Supplementary note: sequence edits in a three-helix minibinder against an actinobacterial anti-sigma factor antagonist

A lysine is the most distinctive feature of this binding site: it stands on a target helix among mostly greasy neighbors, and a binder has to satisfy its positive charge while also covering the hydrophobic surface around it. The target is an anti-sigma factor antagonist from Actinomycetota, shown here as a sequence that may be one domain of the full protein. The binder is a minibinder of 83 residues. Structures and outcomes alike are computed; no effect described here has been checked at the bench, and whether any of these designs really binds is unknown.

Target sequence: MGDGQGPAVLELEGEYDLDTVPEIDRFLRRTLGPLYHQDHLVIDLAGTTFVDSSFIAFLVRLASTLRARKRELLLVRPRGQVRKVFGIVGLANVVPVFETVEAARDSLTGGAVPVIPPAFAPAM
Starting binder sequence: SKEAEIQYRELKTEIKDFIPIMKRVAKKLKKQGKKDDEKEAKDLAEELKDILEILKDDFDEAKKKFIKVEEKMKVFYLSLIAQ

Backbone model:
Amino acid sequence: MGDGQGPAVLELEGEYDLDTVPEIDRFLRRTLGPLYHQDHLVIDLAGTTFVDSSFIAFLVRLASTLRARKRELLLVRPRGQVRKVFGIVGLANVVPVFETVEAARDSLTGGAVPVIPPAFAPAM
Amino acid sequence: SKEAEIQYRELKTEIKDFIPIMKRVAKKLKKQGKKDDEKEAKDLAEELKDILEILKDDFDEAKKKFIKVEEKMKVFYLSLIAQ
Repeated sequence: MGDGQGPAVLELEGEYDLDTVPEIDRFLRRTLGPLYHQDHLVIDLAGTTFVDSSFIAFLVRLASTLRARKRELLLVRPRGQVRKVFGIVGLANVVPVFETVEAARDSLTGGAVPVIPPAFAPAM
Repeated sequence: SKEAEIQYRELKTEIKDFIPIMKRVAKKLKKQGKKDDEKEAKDLAEELKDILEILKDDFDEAKKKFIKVEEKMKVFYLSLIAQ
């Protein structure tokens, strides 16, 4: 349900772990309201340099909460360590991953297929 | 051949990149007091280092071992996520 701007885009910078993941929820509640879970959400990971299992668990739970309301969590530009960890756990099979914010937005209007192939996670 | 050299460099890069990742995971788990999980992350980092040594002399053996360690890393990460 976009209001002329498309879905909100959260840009995450730095490192996210057990201690800092709760700050994401508080930030989203403060900026988008306590019902932010009821709309599409794009998370841009281009500036994210480290994540741990608590961050991944948070993303999976958030994606599930959104899907219960027919909304999508869309991830953009995982790099470095984040890309490798996402590849190991197969996150792209659960939460759509894109190379650009534009591609993520286009997926919501019936455009391109949302799942990015394992090509951003090296084939072994 | 060119293809063999590319595969060698790609495998080497993958192994080398995961070593600091596992060490960083171990450090975070240590601060959380998760001793068994910290040990697993450290053991995975050591397995990767051992594979990097094997890679110097035996690409096929290093690749086989890396595929197994990659599976171990996947199972490990999924267990952490489930906590």

The lysine is target K84. Around it on the target's helices lie S53, I56, A57, Q81, V85, I88 and V89, and beside them run loops carrying the acids E15, D17, D19 and D52 along with L18 and F50. The binder meets this surface with its first and third helices. In the starting model, helix 1 brings binder E14, D17, F18 and I21 to target K84, then R24 and K28 to the acidic loops and F50, and finally Q32 to target L18. Helix 3 lays E70, M73, K74, Y77, L80 and I81 along the hydrophobic helices. Each round below applies one edit, or two together, to the running best, which at the outset is the starting design.

The first round pairs K63R with Y77L, both on helix 3. K63 makes only slight contact with target M124, while Y77 lies against target V85 and V89. If K63R/Y77L is introduced into the binder, binding to the target is predicted to weaken by a large margin, and the running best is unchanged. L77 keeps V89 but loses V85, and R63 has no lasting contact. Elsewhere K74 lets go of I88 and L80 of S53, though I81 picks up V89. Leucine's smaller, ringless side chain probably covers less of this surface, but the pair was not separated.

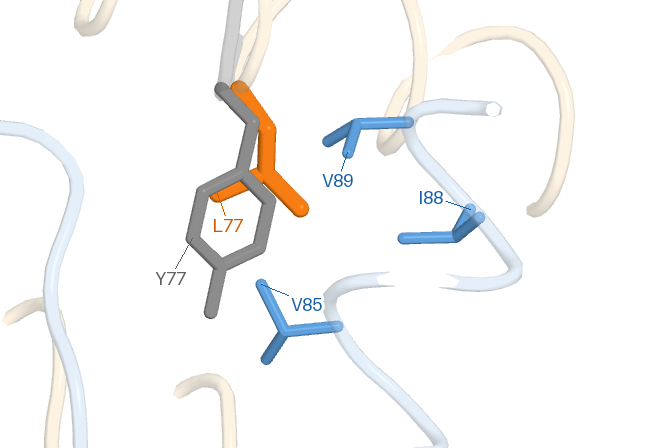
Close-up of Y77L, with the old side chain in gray, the new one in orange, and target residues V85, I88 and V89 in blue. In every panel, a dashed line is a polar contact in that particular model; the discussion ignores those that don't recur across predictions.

The next round combines D17E on helix 1 with L80H on helix 3. Binder D17 forms a salt bridge with target K84 and also lies against it; L80 touches target S53. Entry D17E/L80H — predicted effect: strongly unfavorable for binding. The running best stands. The model finds no placement of this variant that it trusts, so no new contacts can be read. Glutamate keeps the negative charge but is longer, and histidine is more polar than leucine; either change could contribute.

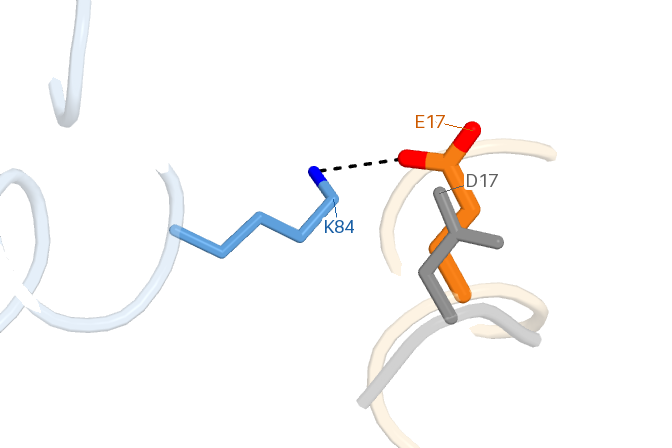
Close-up of D17E, with target residue K84.

E14Q and D17S come next, both on helix 1. In the running best, binder E14 and D17 each make a salt bridge with target K84, and D17 packs against it as well. Change: E14Q/D17S. Predicted effect on the binder's hold on the target: much looser. The edits are set aside. The variant's pose is too uncertain to yield contacts, but the chemistry offers a likely reason: both replacements are uncharged, so neither can form a salt bridge with the lysine.

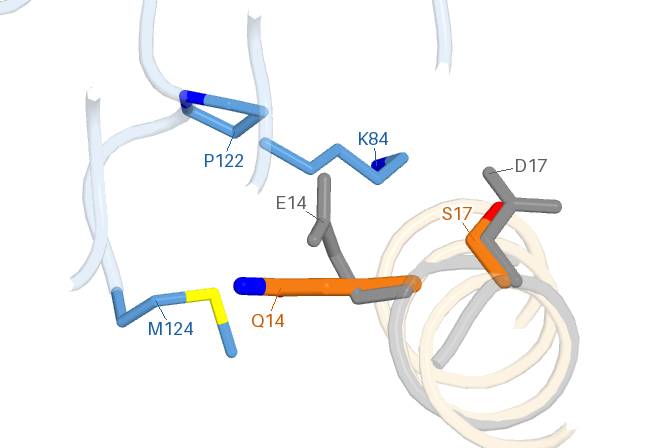
Close-up of E14Q and D17S, laid onto the earlier design's pose, with target residues K84, P122 and M124.

The following round joins I21L on helix 1 to L80P on helix 3. I21 nestles against target Q81 and K84, and L80 against S53. In our computational screen, I21L/L80P is predicted to weaken binding strongly, and the running best does not move. No reliable arrangement at the interface emerges. Proline commonly disrupts a helix, which makes L80P a plausible source of trouble, but I21L came with it and the two cannot be told apart here.

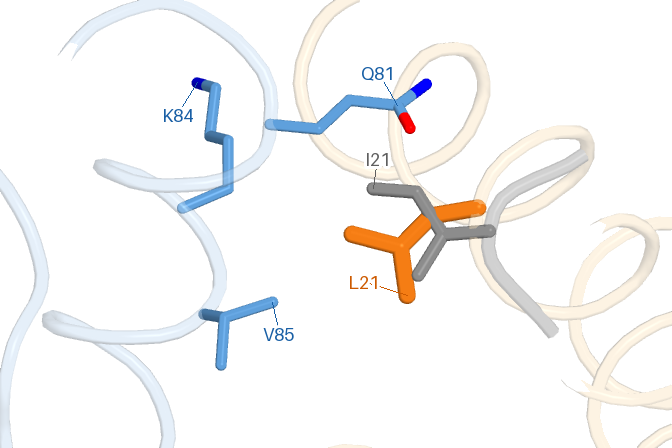
Close-up of I21L, with target residues Q81, K84 and V85.

I21V is tried alone. The isoleucine it replaces sits on helix 1 and packs against target Q81 and K84. In this binder, I21V is predicted to reduce binding by a large margin, so the isoleucine stays. The model gives no dependable pose, and therefore no contacts to compare. Valine has the same branched character but is one carbon smaller, so lost contact area is a reasonable guess, although so large an effect from so small a change is not fully explained.

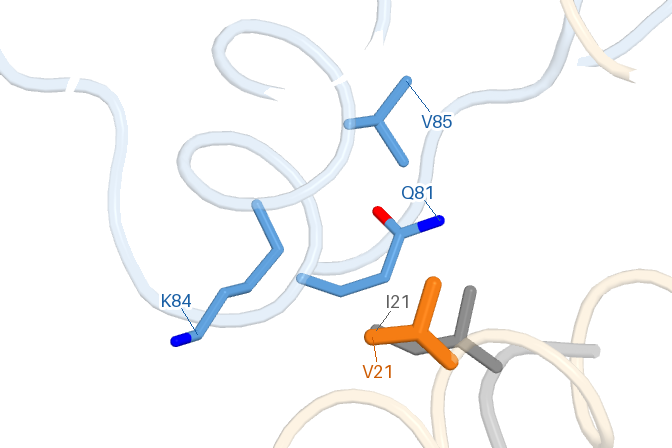
Close-up of I21V, with target residues Q81, K84 and V85.

I21L returns, now with I81L on helix 3. I21 has the contacts just described; I81 packs against target S53, I56 and A57. Adding I21L/I81L to the binder should make binding much weaker, according to the model, and the running best is kept. Again the predicted complex is too unsure to show what the new side chains touch. Leucine is as greasy as isoleucine but branches differently, so a matter of shape is possible at either position; the round cannot say which.

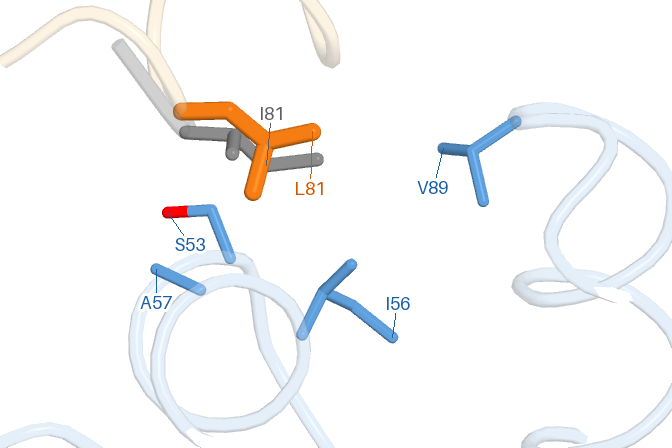
Close-up of I81L, with target residues S53, I56, A57 and V89.

K28Y, near the acidic loops on helix 1, is combined with L80H on helix 3. K28 forms a salt bridge with target D17 and packs on both D17 and F50; L80 touches S53. If K28Y/L80H is introduced into the binder, binding to the target is predicted to weaken greatly. The running best remains as it was. The interface cannot be modelled with confidence. Tyrosine could still offer a ring to F50, but it has no positive charge for the target's aspartate, which may matter; L80H may also share the blame.

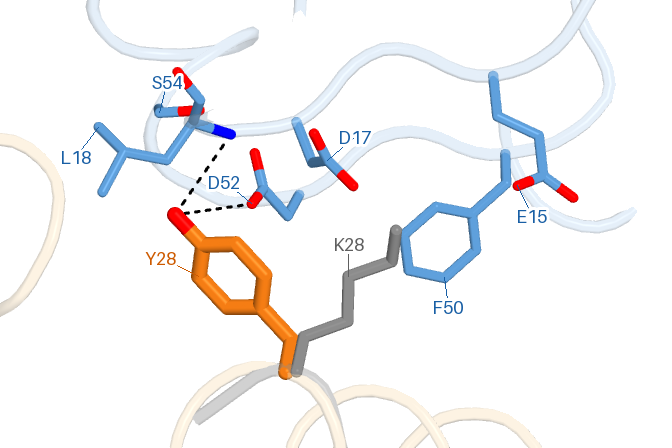
Close-up of K28Y, with target residues E15, D17, L18, F50, D52 and S54.

K28I tests the same lysine by itself, again starting from its salt bridge with target D17 and its packing on D17 and F50. Entry K28I — predicted effect: unfavorable for binding, plainly so. The lysine is retained. This time the pose is readable: I28 still lies against F50 but has lost target D17 altogether, while I81 gains a contact with V89. The likely reason is charge, since isoleucine can share a greasy contact but cannot pair with an acid.

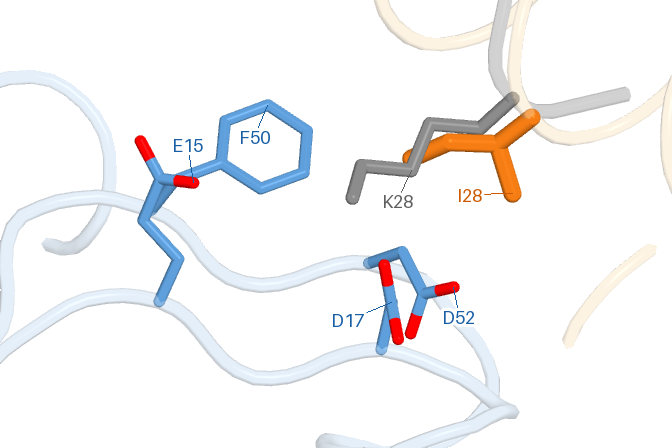
Close-up of K28I, with target residues E15, D17, F50 and D52.

K74Q moves to helix 3, where K74 packs against target I88. Change: K74Q. Predicted effect on the binder's hold on the target: neither tighter nor looser. With nothing gained, the running best keeps its lysine. Q74 still packs on I88, and its side chain adds a hydrogen bond to that residue's backbone. Both side chains are long and polar, which probably explains why they are interchangeable here; the lysine's charge has no acidic partner among the modelled contacts.

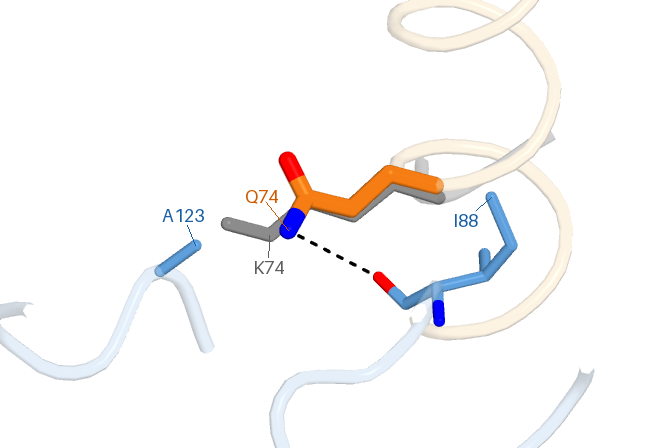
Close-up of K74Q, with target residues I88 and A123.

R24W returns to helix 1. R24 forms a salt bridge with target E15 and packs against F50. In our computational screen, R24W is predicted to weaken binding by a wide margin, and the arginine stays. The model offers no trustworthy pose. Tryptophan might seem a natural partner for F50, but it carries no positive charge, so the salt bridge with E15 cannot form; its bulk may be a further difficulty.

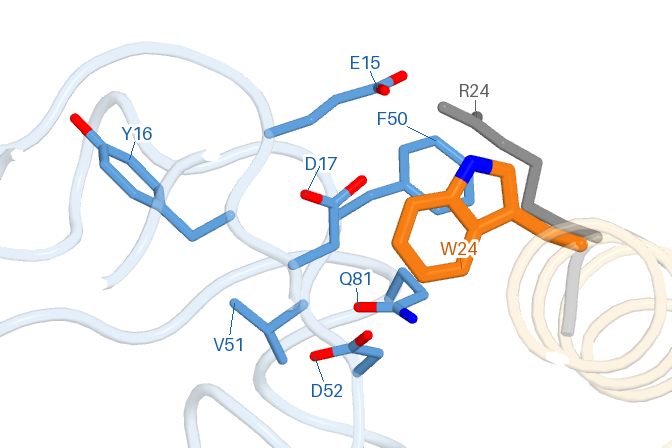
Close-up of R24W, with target residues E15, Y16, D17, F50, V51, D52 and Q81.

K74F goes back to the helix 3 position that packs on target I88. In this binder, K74F is predicted to reduce binding severely, and K74 is kept. No contacts can be assigned with confidence. Phenylalanine is hydrophobic, as I88 is, but it is a rigid ring in place of a long, flexible polar chain. That difference may be what this position does not tolerate, given that glutamine was accepted there.

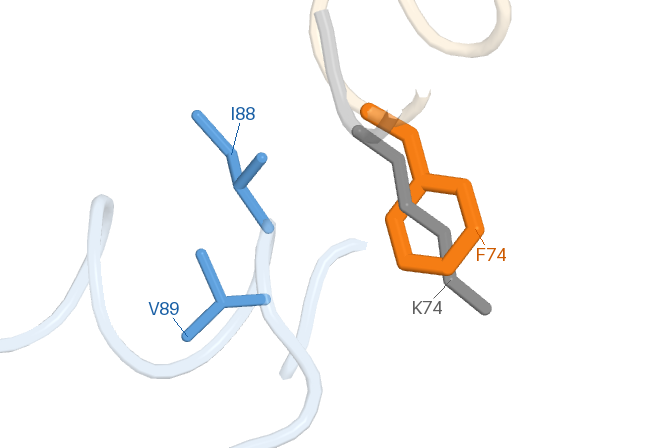
Close-up of K74F, with target residues I88 and V89.

Q32S, toward the end of helix 1, is joined with I81V on helix 3. Q32 packs on target L18, and I81 on S53, I56 and A57. Adding Q32S/I81V to the binder should make binding weaker, on the model's estimate, and the running best is unaltered. V81 holds all three of its target contacts, whereas S32 no longer reaches L18 steadily. E70 also loses I88, and L80 loses S53. Serine's shorter side chain is a likely part of the cause, though the edits were not tested apart.

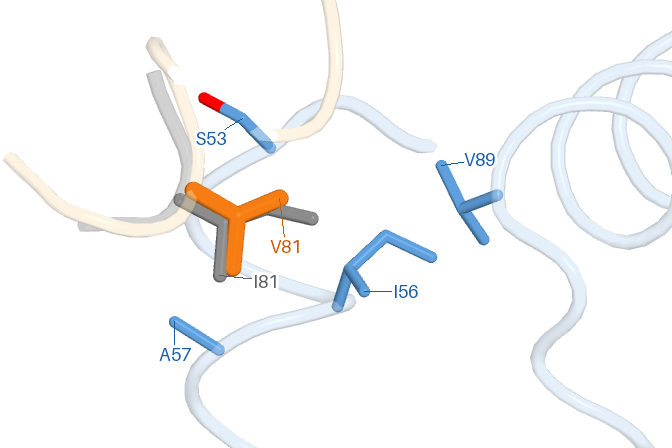
Close-up of I81V, with target residues S53, I56, A57 and V89.

D17L on helix 1 is paired with K63E on helix 3. Binder D17 packs on target K84 and forms a salt bridge with it; K63 only grazes M124. If D17L/K63E is introduced into the binder, binding to the target is predicted to weaken by a large margin. The aspartate and lysine are retained. The variant has no dependable pose. Leucine cannot offer K84 a negative charge, the most economical explanation, but K63E reverses a charge elsewhere and its share is unknown.

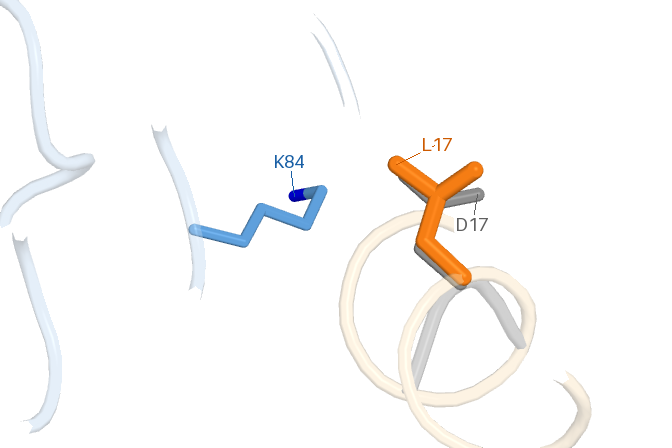
Close-up of D17L, laid onto the earlier design's pose, with target residue K84.

E14A and F18L, one helical turn apart on helix 1, are tried together. E14 forms a salt bridge with target K84, and F18 packs on K84 and I88. Entry E14A/F18L — predicted effect: strongly unfavorable for binding. The running best is retained, and the model cannot place the variant securely. Alanine removes a charge and leucine removes an aromatic ring, so both edits take something away from the surroundings of K84; which loss counts for more is left open.

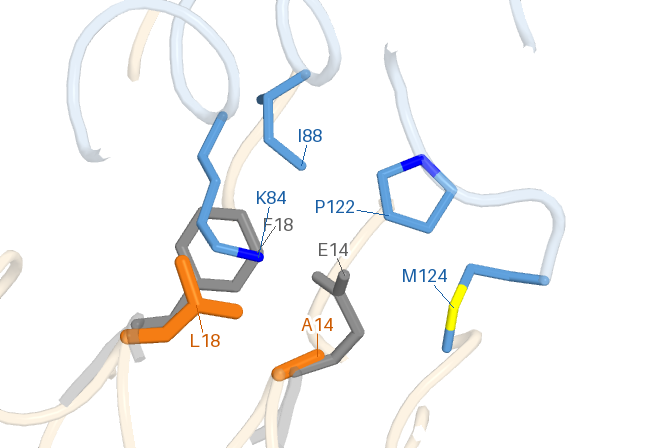
Close-up of F18L and E14A, laid onto the earlier design's pose, with target residues K84, I88, P122 and M124.

R24K is a conservative swap on helix 1, where R24 forms a salt bridge with target E15 and packs on F50. Change: R24K. Predicted effect on the binder's hold on the target: tighter. The edit is carried forward, and the running best now has K24. The new lysine keeps both the salt bridge and the packing, and binder K28 gains a salt bridge with E15 beside the one it has with target D17. Lysine is less bulky at its tip than arginine, which may leave more room for K28 to share the acid.

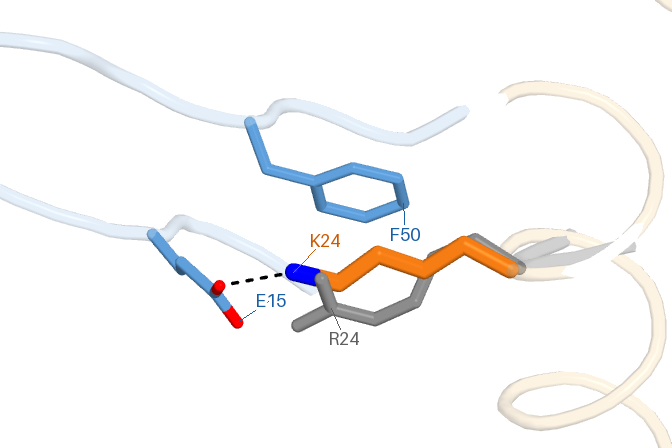
Close-up of R24K, with target residues E15 and F50.

I15L and F18W are now added together to the design with K24; both are on helix 1. I15 has no lasting contact with the target, and F18 packs on target K84 and I88. In our computational screen, I15L/F18W is predicted to strengthen binding, and both edits join the running best. L15 still makes no steady contact. W18 holds K84 and I88, and binder Y77 now also reaches I88. Tryptophan's larger aromatic surface is a plausible reason, but I15L was never tried alone, so the gain belongs to the pair.

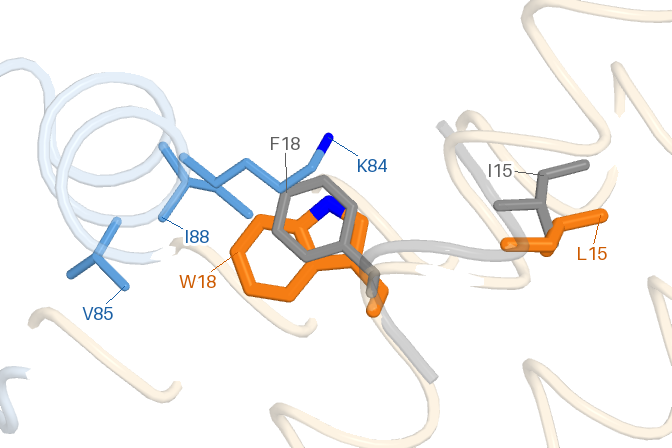
Close-up of F18W and I15L, with target residues K84, V85 and I88.

E14D is tried on this updated design, at the helix 1 position where E14 forms a salt bridge with target K84. In this binder, E14D is predicted not to alter binding to any meaningful degree, so the running best keeps its glutamate. D14 makes the same salt bridge. Both residues are acids, and the shorter reach of aspartate appears to cost nothing here.

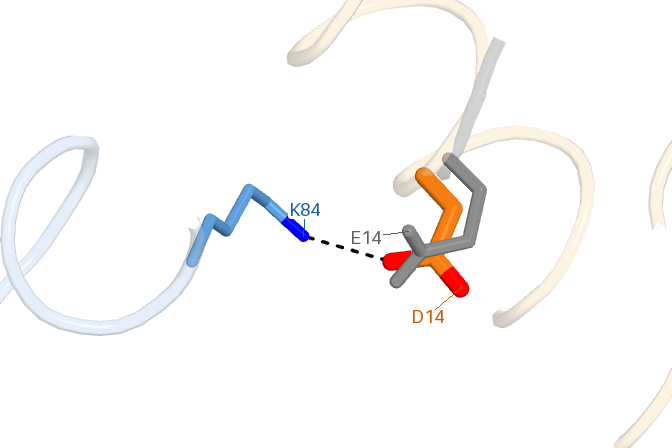
Close-up of E14D, with target residue K84.

The overall best is therefore the starting design carrying I15L, F18W and R24K. It is predicted to bind far more favorably than the start, and its modelled interface is confident.

Final binder sequence: SKEAEIQYRELKTELKDWIPIMKKVAKKLKKQGKKDDEKEAKDLAEELKDILEILKDDFDEAKKKFIKVEEKMKVFYLSLIAQ

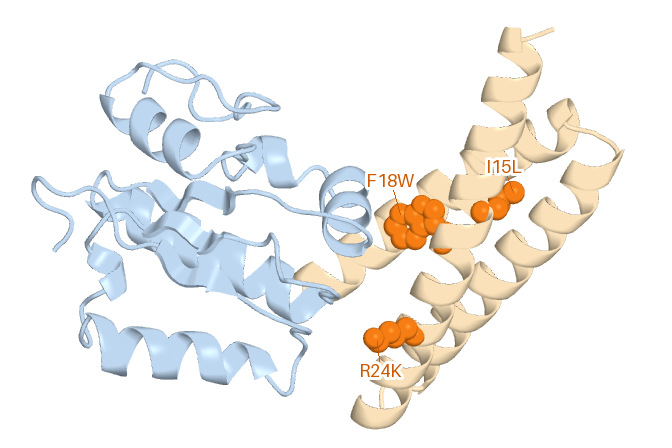
The whole final complex, with the target in pale blue, the binder in pale orange, and the side chains that differ from the start as orange spheres.

Taken together, the predictions favor a binder that answers target K84 with acids. Position 14 accepts glutamate or aspartate equally. Position 17 appears to want aspartate specifically: glutamate, serine and leucine all accompany large predicted losses, though always alongside another edit. Next to them, position 18 seems to call for a broad aromatic side chain over K84 and I88, with tryptophan present in the favored pair and leucine in a disfavored one. Position 21 favors isoleucine; even valine, tested alone, is predicted to be costly.

Toward the acidic loops, the predictions favor positive charge at positions 24 and 28, facing target E15 and D17 while packing on F50. Lysine is preferred to arginine at 24, tryptophan there is strongly disfavored, and isoleucine at 28 is worse than lysine. On helix 3, position 74 takes a long polar chain, lysine or glutamine, but not phenylalanine. Tyrosine at 77 and isoleucine at 81 cover the hydrophobic helices in the final model, and glutamine at 32 touches L18; their replacements were tried only in combination, so those preferences are tentative. The same caution applies to leucine 80, whose exchange for histidine or proline always came with a second edit. What the predictions advise against most clearly is giving up a charge that faces an oppositely charged target residue in exchange for a purely greasy contact.